Student: A loop tryptophan stands out at this site on a thioredoxin domain-containing protein from the Patescibacteria group.

The target sequence is MALLEFYGETCPHCVEMMPIIDKLIAEGVAIEKLEVWNNEENAKKMNEVNQNRCPGVPFFLNTKSDQWICGGTDEATLRLWAAGEKIQN

The starting nanobody is DVQLVESGGGLVQPGGSLRLSCAASGFTSSIKAMGWFRQAPGKEREFIGSIPLKRSHEFYAVSEKGRFTISRDNSKNTLYLQMNSLRPEDTAVYYCAANTRGFFSFEWDYWGQGTLVTVSS

Co-folded model of the target and the binder:
């Protein structure tokens, strides 16, 4: 599907993002969460789609729009990303 | 403690190639990933690419539109950066880094001293 969040379970910035991501999911935004620090399959997937754009997590990719966010962000930027609207990287 | 030592930097003409090496020693069993960064004069440090060390099979990464290949010798804890079709804008200090957190982390725990690559005619 279109909206991916790659994250690390114990990553501080990822933990900070969890309330915002949970809120969007509860509103019906179809975000797929992929833990990469302890899951080899998800880490391989991130490596394949990241194209070395982001050295770390969290990493957000909209596969339809090719919009991405590297690192922690705010709710407003996530909503633009989810909608496929132009964001600054 | 982990020590990282880069080698292979130098002066090269545009269009040339270089292979950088990074040897890891010390308490290397804790390392989850190794990667390459570079910093050109007056610019911020730039991520080139990384590969995991905990995986059961050989990985490599391709960056810079295919000009750079990152690989690892599993038996020697040595990371390589093969750079082809070099351009003057590739001039930078190249750093090897390692982290103990995860394959993708903004926090890199260990850094080499860097090796200078100069691309100039």
């Amino acid at each position: 599907m279109a909206l991916l969040e790659f994250y690390g379970e114990t990553c501080p910035h990822c933990v900070e993002m969890m309330p915002i991501i949970d809120k969007l999911i509860a509103e019906g935004v179809a975000i797929e969460k992929l833990e990469v620090w302890n899951n080899e399959e998800n880490a391989k997937k991130m490596n394949e789609v990241n194209q070395n754009r982001c050295p770390g997590v969290p990493f957000f990719l909209n596969t339809k729009s090719d919009q991405w966010i590297c690192g922690g962000t705010d709710e407003a930027t996530l909503r633009l990303w989810a909608a496929g609207e132009k964001i600054q990287n | 403690d982990v020590q990282l030592v880069e080698s292979g930097g130098g002066l090269v003409q545009p269009g040339g190639s270089l292979r950088l090496s990074c040897a890891a020693s010390g308490f290397t069993s804790s390392i989850k990933a190794m990667g390459w960064f570079r910093q050109a004069p007056g610019k911020e440090r730039e991520f080139i690419g990384s590969i995991p060390l905990k995986r059961s099979h050989e990985f490599y990464a391709v960056s810079e539109k295919g000009r750079f290949t990152i690989s690892r010798d599993n038996s020697k804890n040595t990371l390589y950066l093969q750079m082809n079709s070099l351009r003057p804008e590739d001039t930078a200090v190249y750093y090897c880094a390692a982290n103990t957190r995860g394959f993708f982390s903004f926090e890199w725990d260990y850094w080499g001293q860097g090796t200078l690559v100069t691309v100039s005619s």

Tutor: That is target Trp37, which shares the site with a helix carrying Glu40 to Asn47 and a loop carrying Asn52 to Val57. All structures and outcomes here are computed, not measured. Nanobody numbering is sequential. Each trial is compared with the reference, the best design so far, and only improvements are kept.

Student: What does p.Leu53Val + p.His57Leu do in CDR2?

Tutor: Predicted affinity is about the same, so the reference stands. Neither position holds a steady target contact before or after, although binder Lys54 gains a salt bridge to target Glu40.

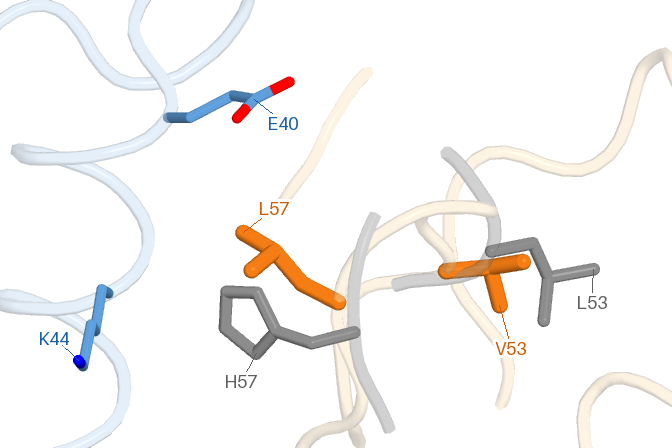
The replacements p.Leu53Val + p.His57Leu appear with old side chains gray, new ones orange, and target Glu40 and Lys44 blue. These views use one predicted model apiece and draw its polar contacts as dashes; the text counts only contacts that most of the models share.

Student: And p.Gly102Ile in CDR3?

Tutor: Predicted affinity falls. Glycine grazes target Trp37, while the isoleucine variant cannot be placed reliably. A beta-branched residue may restrict this loop's shape.

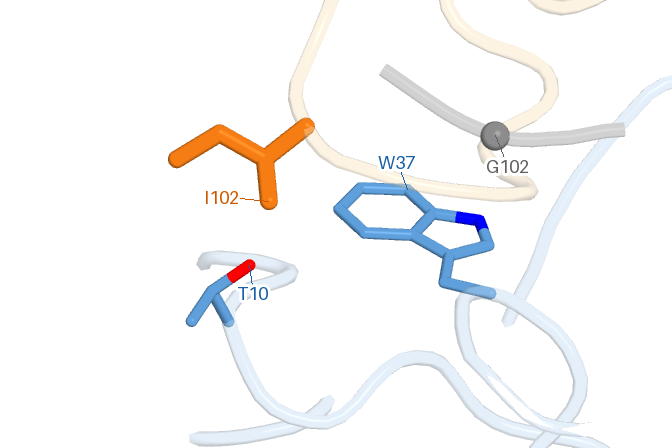
Laid onto the reference pose, p.Gly102Ile appears with target Thr10 and Trp37.

Student: What about its neighbours, p.Phe103Ile + p.Phe104Ile?

Tutor: Predicted affinity is lower, and the pose is uncertain. In the reference, binder Phe103 rests against target Ala43 and Asn47, and binder Phe104 against target Met46, Asn47, Pro55 and Gly56, with a backbone hydrogen bond to target Trp37. This trial cannot apportion the loss.

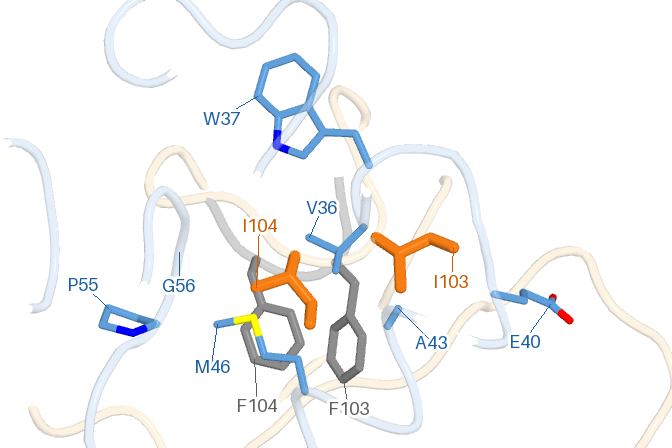
Target Trp37, Ala43, Met46 and Pro55 accompany p.Phe103Ile + p.Phe104Ile.

Student: And p.Phe104Leu alone?

Tutor: Predicted affinity falls, with no dependable pose. Leucine is still hydrophobic, so the space between the target's helix and loop may need a broad, nonpolar ring.

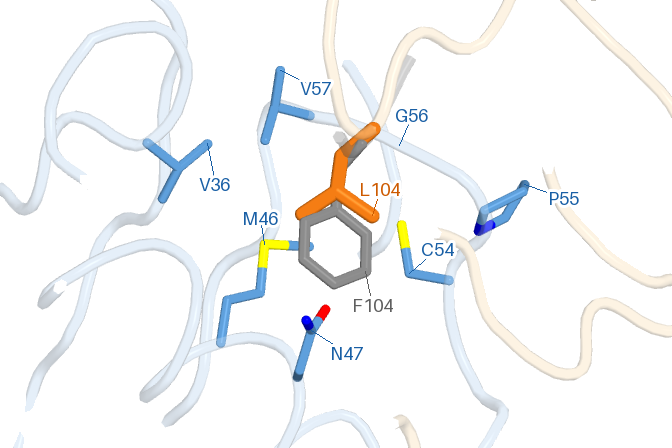
Here p.Phe104Leu appears with target Met46, Asn47, Pro55 and Gly56.

Student: And p.Phe103Leu alone?

Tutor: Predicted affinity holds roughly level. Leucine only brushes target Trp37 and Ala43, while binder Phe104 picks up packing against target Ala43. The ring at 103 seems dispensable, but the replacement is not kept.

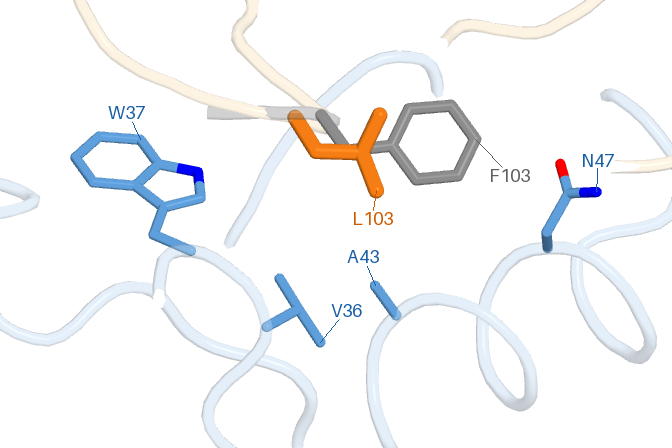
Target Trp37, Ala43 and Asn47 are drawn with p.Phe103Leu.

Student: What does p.Phe104His do?

Tutor: Predicted affinity is lower, with no settled pose. Histidine's smaller, more polar ring probably substitutes poorly for phenylalanine against target Met46 and Pro55.

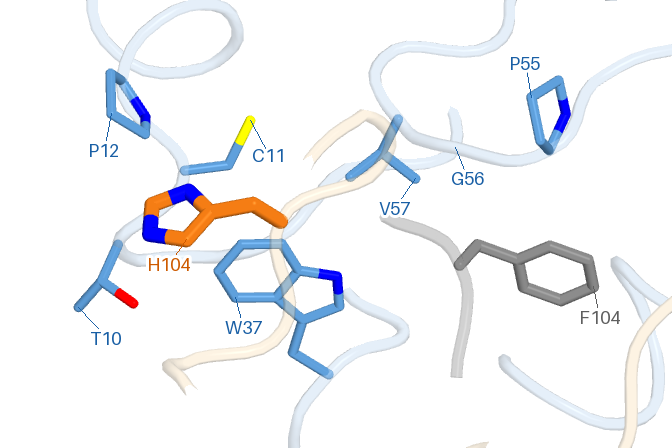
Laid onto the reference pose, p.Phe104His appears with target Trp37, Pro55 and Gly56.

Student: What of p.Ser50His + p.Trp108Val, in CDR2 and CDR3?

Tutor: The pair lowers predicted affinity and leaves the pose unresolved. The serine has no lasting target contact and the tryptophan just skims target Pro55, so contacts do not explain the loss.

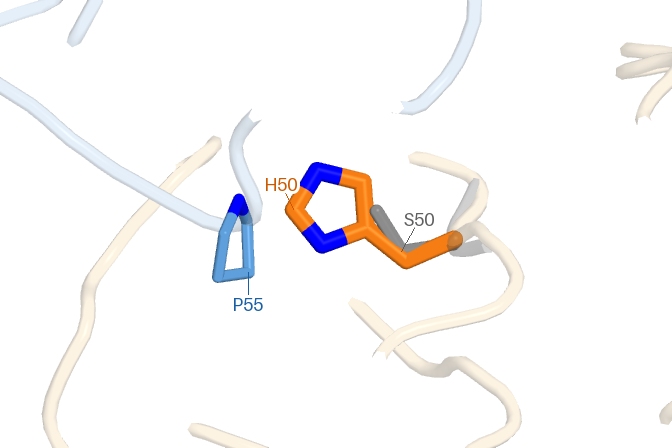
The replacement p.Ser50His is shown with target Pro55.

Student: How does p.Phe106Tyr fare in CDR3?

Tutor: Predicted affinity falls. The phenylalanine covers target Cys54 to Val57, Cys70 and Gly71, whereas tyrosine yields no trustworthy placement. Its hydroxyl may be costly to bury on this largely nonpolar patch.

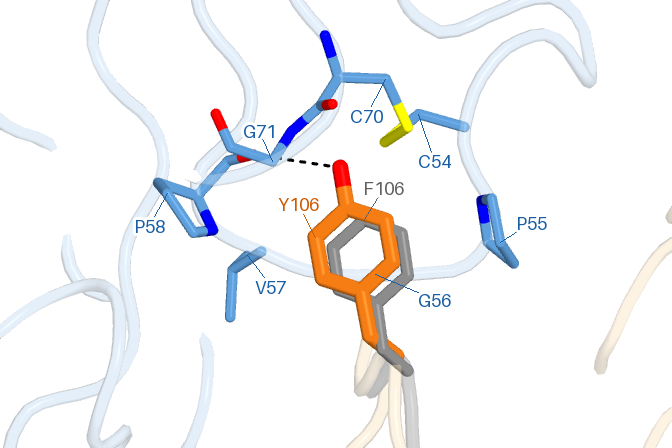
Target Pro55, Val57, Cys70 and Gly71 accompany p.Phe106Tyr.

Student: What happens with p.Arg55Gly in CDR2?

Tutor: Predicted affinity rises sharply, and this becomes the reference. Arginine's contact with target Glu40 disappears, and the pose shifts, moving binder Phe59 from target Lys44 to target Asn52 and Pro55. Shedding the long side chain may let the nanobody settle better.

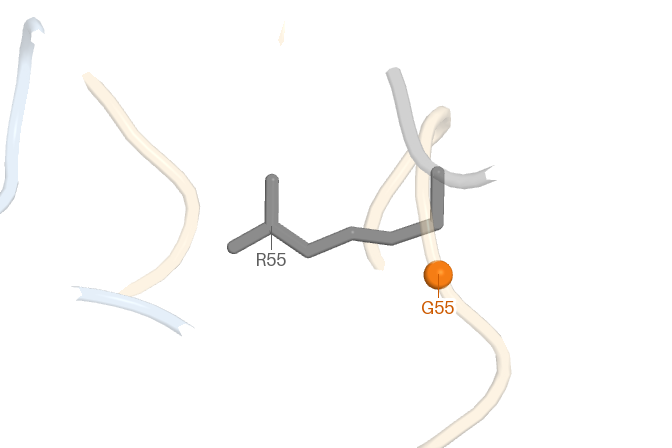
The replacement p.Arg55Gly is shown with the old binder laid onto the new pose.

Student: And p.Gly102Arg?

Tutor: Predicted affinity is far lower, and no reliable pose emerges. A long, charged side chain may be unwelcome where glycine grazes target Trp37.

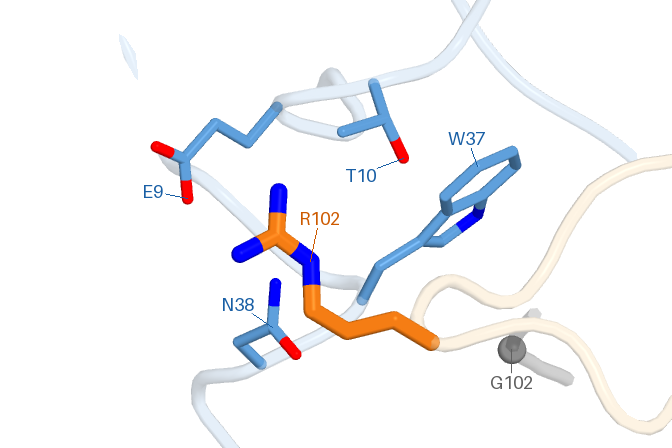
Laid onto the reference pose, p.Gly102Arg appears with target Glu9, Trp37 and Asn38.

Student: What about p.Gly102Tyr?

Tutor: Predicted affinity is essentially unchanged, so glycine stays. Tyrosine lies against target Trp37, but the pose shifts and binder Arg101 loses that same contact. Bulk can fit here, with gains and losses apparently cancelling.

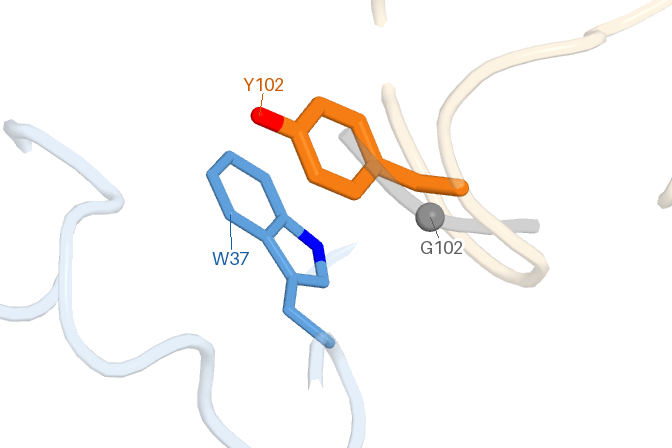
Target Trp37 is drawn with p.Gly102Tyr.

Student: And p.Ser105Gly, further along CDR3?

Tutor: Predicted affinity falls steeply, and the placement is uncertain. The serine touches target Trp37 and hydrogen-bonds, backbone to backbone, with target Pro55. Glycine could make that bond too, so lost packing or added flexibility is the likelier cause.

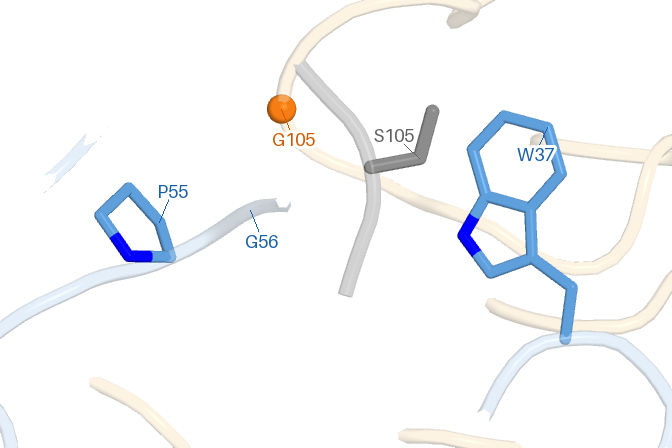
Laid onto the reference pose, p.Ser105Gly appears with target Trp37, Pro55 and Gly56.

Student: How does p.His57Ile fare in CDR2?

Tutor: Predicted affinity is higher, and the replacement is carried forward. Histidine leans on target Asn47, whereas isoleucine meets target Ala43 and Lys44. In this pose it probably suits the alanine's methyl group and the lysine's hydrocarbon stem.

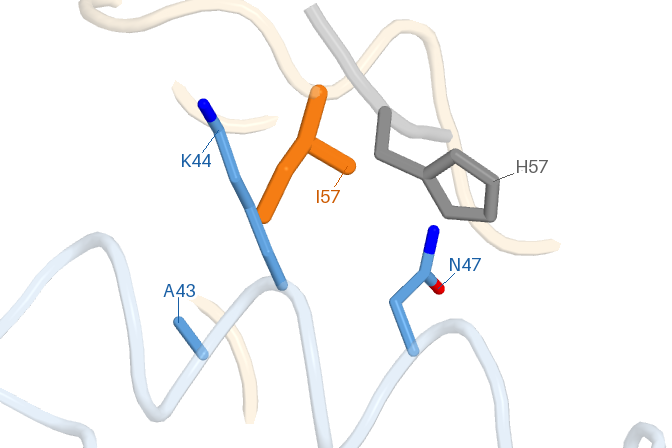
Target Ala43, Lys44 and Asn47 accompany p.His57Ile, with the old binder laid onto the new pose.

Student: What does p.Phe104Tyr do?

Tutor: It lowers predicted affinity. Tyrosine keeps phenylalanine's contacts and adds hydrogen bonds to target Asn47 and the target Val57 backbone, so the contacts do not explain the result. Burying the hydroxyl may cost more than it returns.

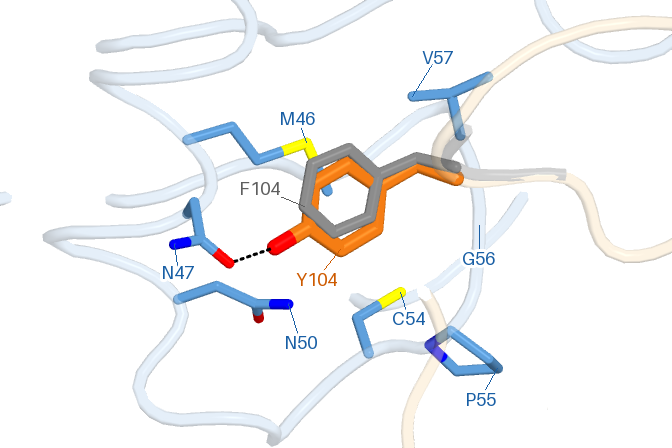
Here p.Phe104Tyr appears with target Met46, Asn47, Pro55 and Val57.

Student: And p.Ser56Pro + p.Ser105Asp, in CDR2 and CDR3?

Tutor: Predicted affinity is much lower, with no credible pose. Binder Ser56 hydrogen-bonds to target Glu40 and Lys44, and proline lacks both its hydroxyl and its backbone NH. Aspartate would bring charge near target Pro55. Either could be responsible.

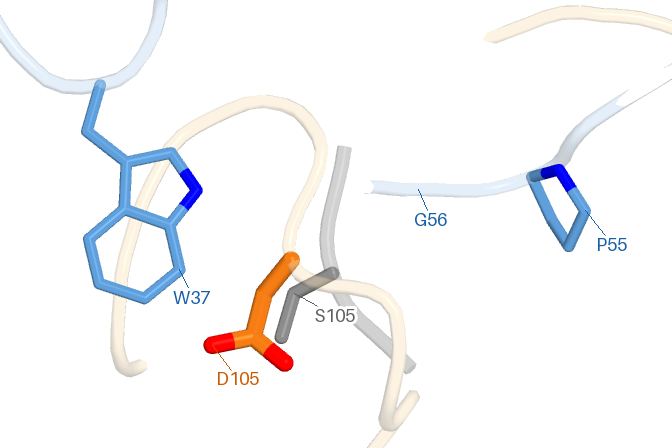
Target Trp37, Pro55 and Gly56 are drawn with p.Ser105Asp.

Student: What about p.Gly55Lys?

Tutor: Predicted affinity falls sharply. Glycine skims target Glu40, but lysine finds no stable partner. The nanobody moves, and binder Ile57 loses target Ala43 and Lys44. As with arginine, a long, positive side chain seems to disturb the fit.

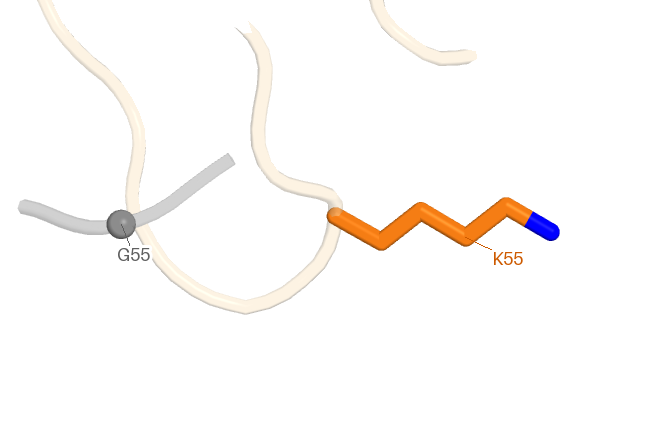
The replacement p.Gly55Lys is shown with the old binder laid onto the new pose.

Student: And p.Pro52Asn + p.Glu58Ile in CDR2?

Tutor: Predicted affinity rises, and both join the reference. Neither old residue steadily contacts the target. Now the asparagine brushes target Glu40 and the isoleucine makes a backbone hydrogen bond to target Asn47. Binder Lys54 gains a salt bridge to target Glu40, while binder Ser105 loses its bond to target Pro55. Neither replacement can be credited alone.

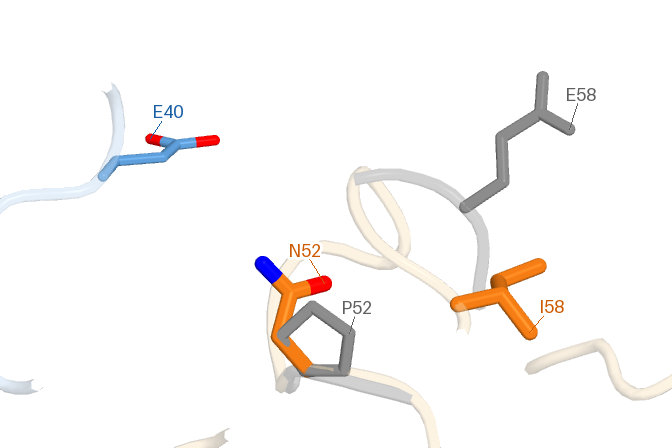
Target Glu40 accompanies p.Pro52Asn + p.Glu58Ile, with the old binder laid onto the new pose.

Student: How does p.Gly102Asp fare?

Tutor: Predicted affinity is far lower. Aspartate contacts target Trp37 more fully than glycine, but binder Phe104 loses target Pro55, and binder Tyr60 loses its backbone hydrogen bond to target Asn52. Charge of either sign seems unsuitable here.

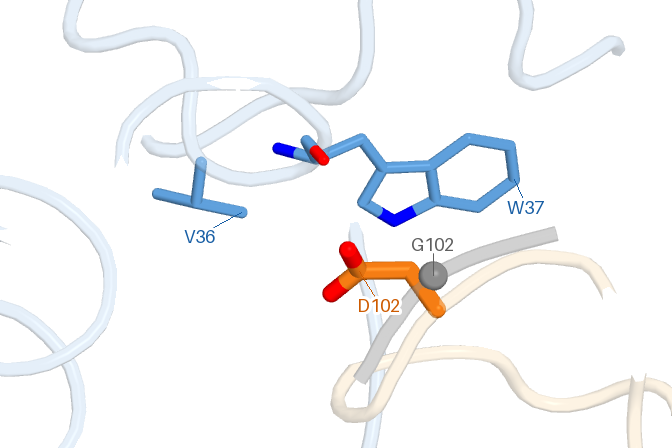
Target Val36 and Trp37 are drawn with p.Gly102Asp.

Student: Which design leads overall?

Tutor: The one carrying p.Pro52Asn + p.Arg55Gly + p.His57Ile + p.Glu58Ile, with predicted affinity far higher than at the start.

Its sequence is DVQLVESGGGLVQPGGSLRLSCAASGFTSSIKAMGWFRQAPGKEREFIGSINLKGSIIFYAVSEKGRFTISRDNSKNTLYLQMNSLRPEDTAVYYCAANTRGFFSFEWDYWGQGTLVTVSS

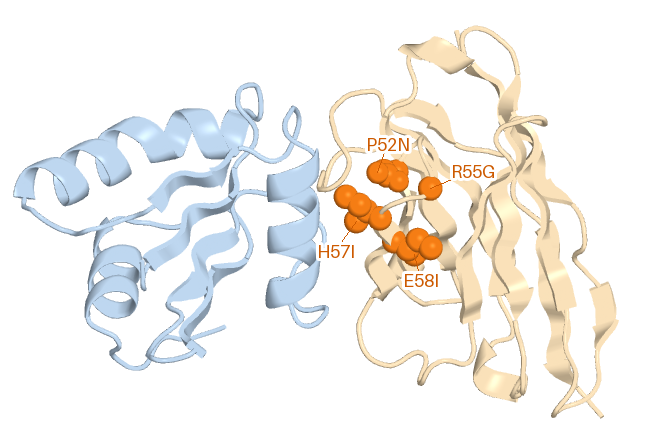
The final complex shows the target pale blue, the binder pale orange, and side chains differing from the start as orange spheres.

Student: So what does this target want from a binder?

Tutor: The predictions favor phenylalanine at binder 104, between the target's helix and loop, and at 106, over target Pro55 and Cys70. In CDR2 they favor glycine at 55, isoleucine at 57 against the helix, and binder Asn52 paired with Ile58. Binder Lys54 and Ser56 offer polar partners to target Glu40, binder Phe59 covers target Pro55, and binder Arg101 meets target Trp37. The predictions also favor keeping binder Ser105 and avoiding tyrosine at 104 or 106, long positive side chains at 55, and charge or isoleucine at 102.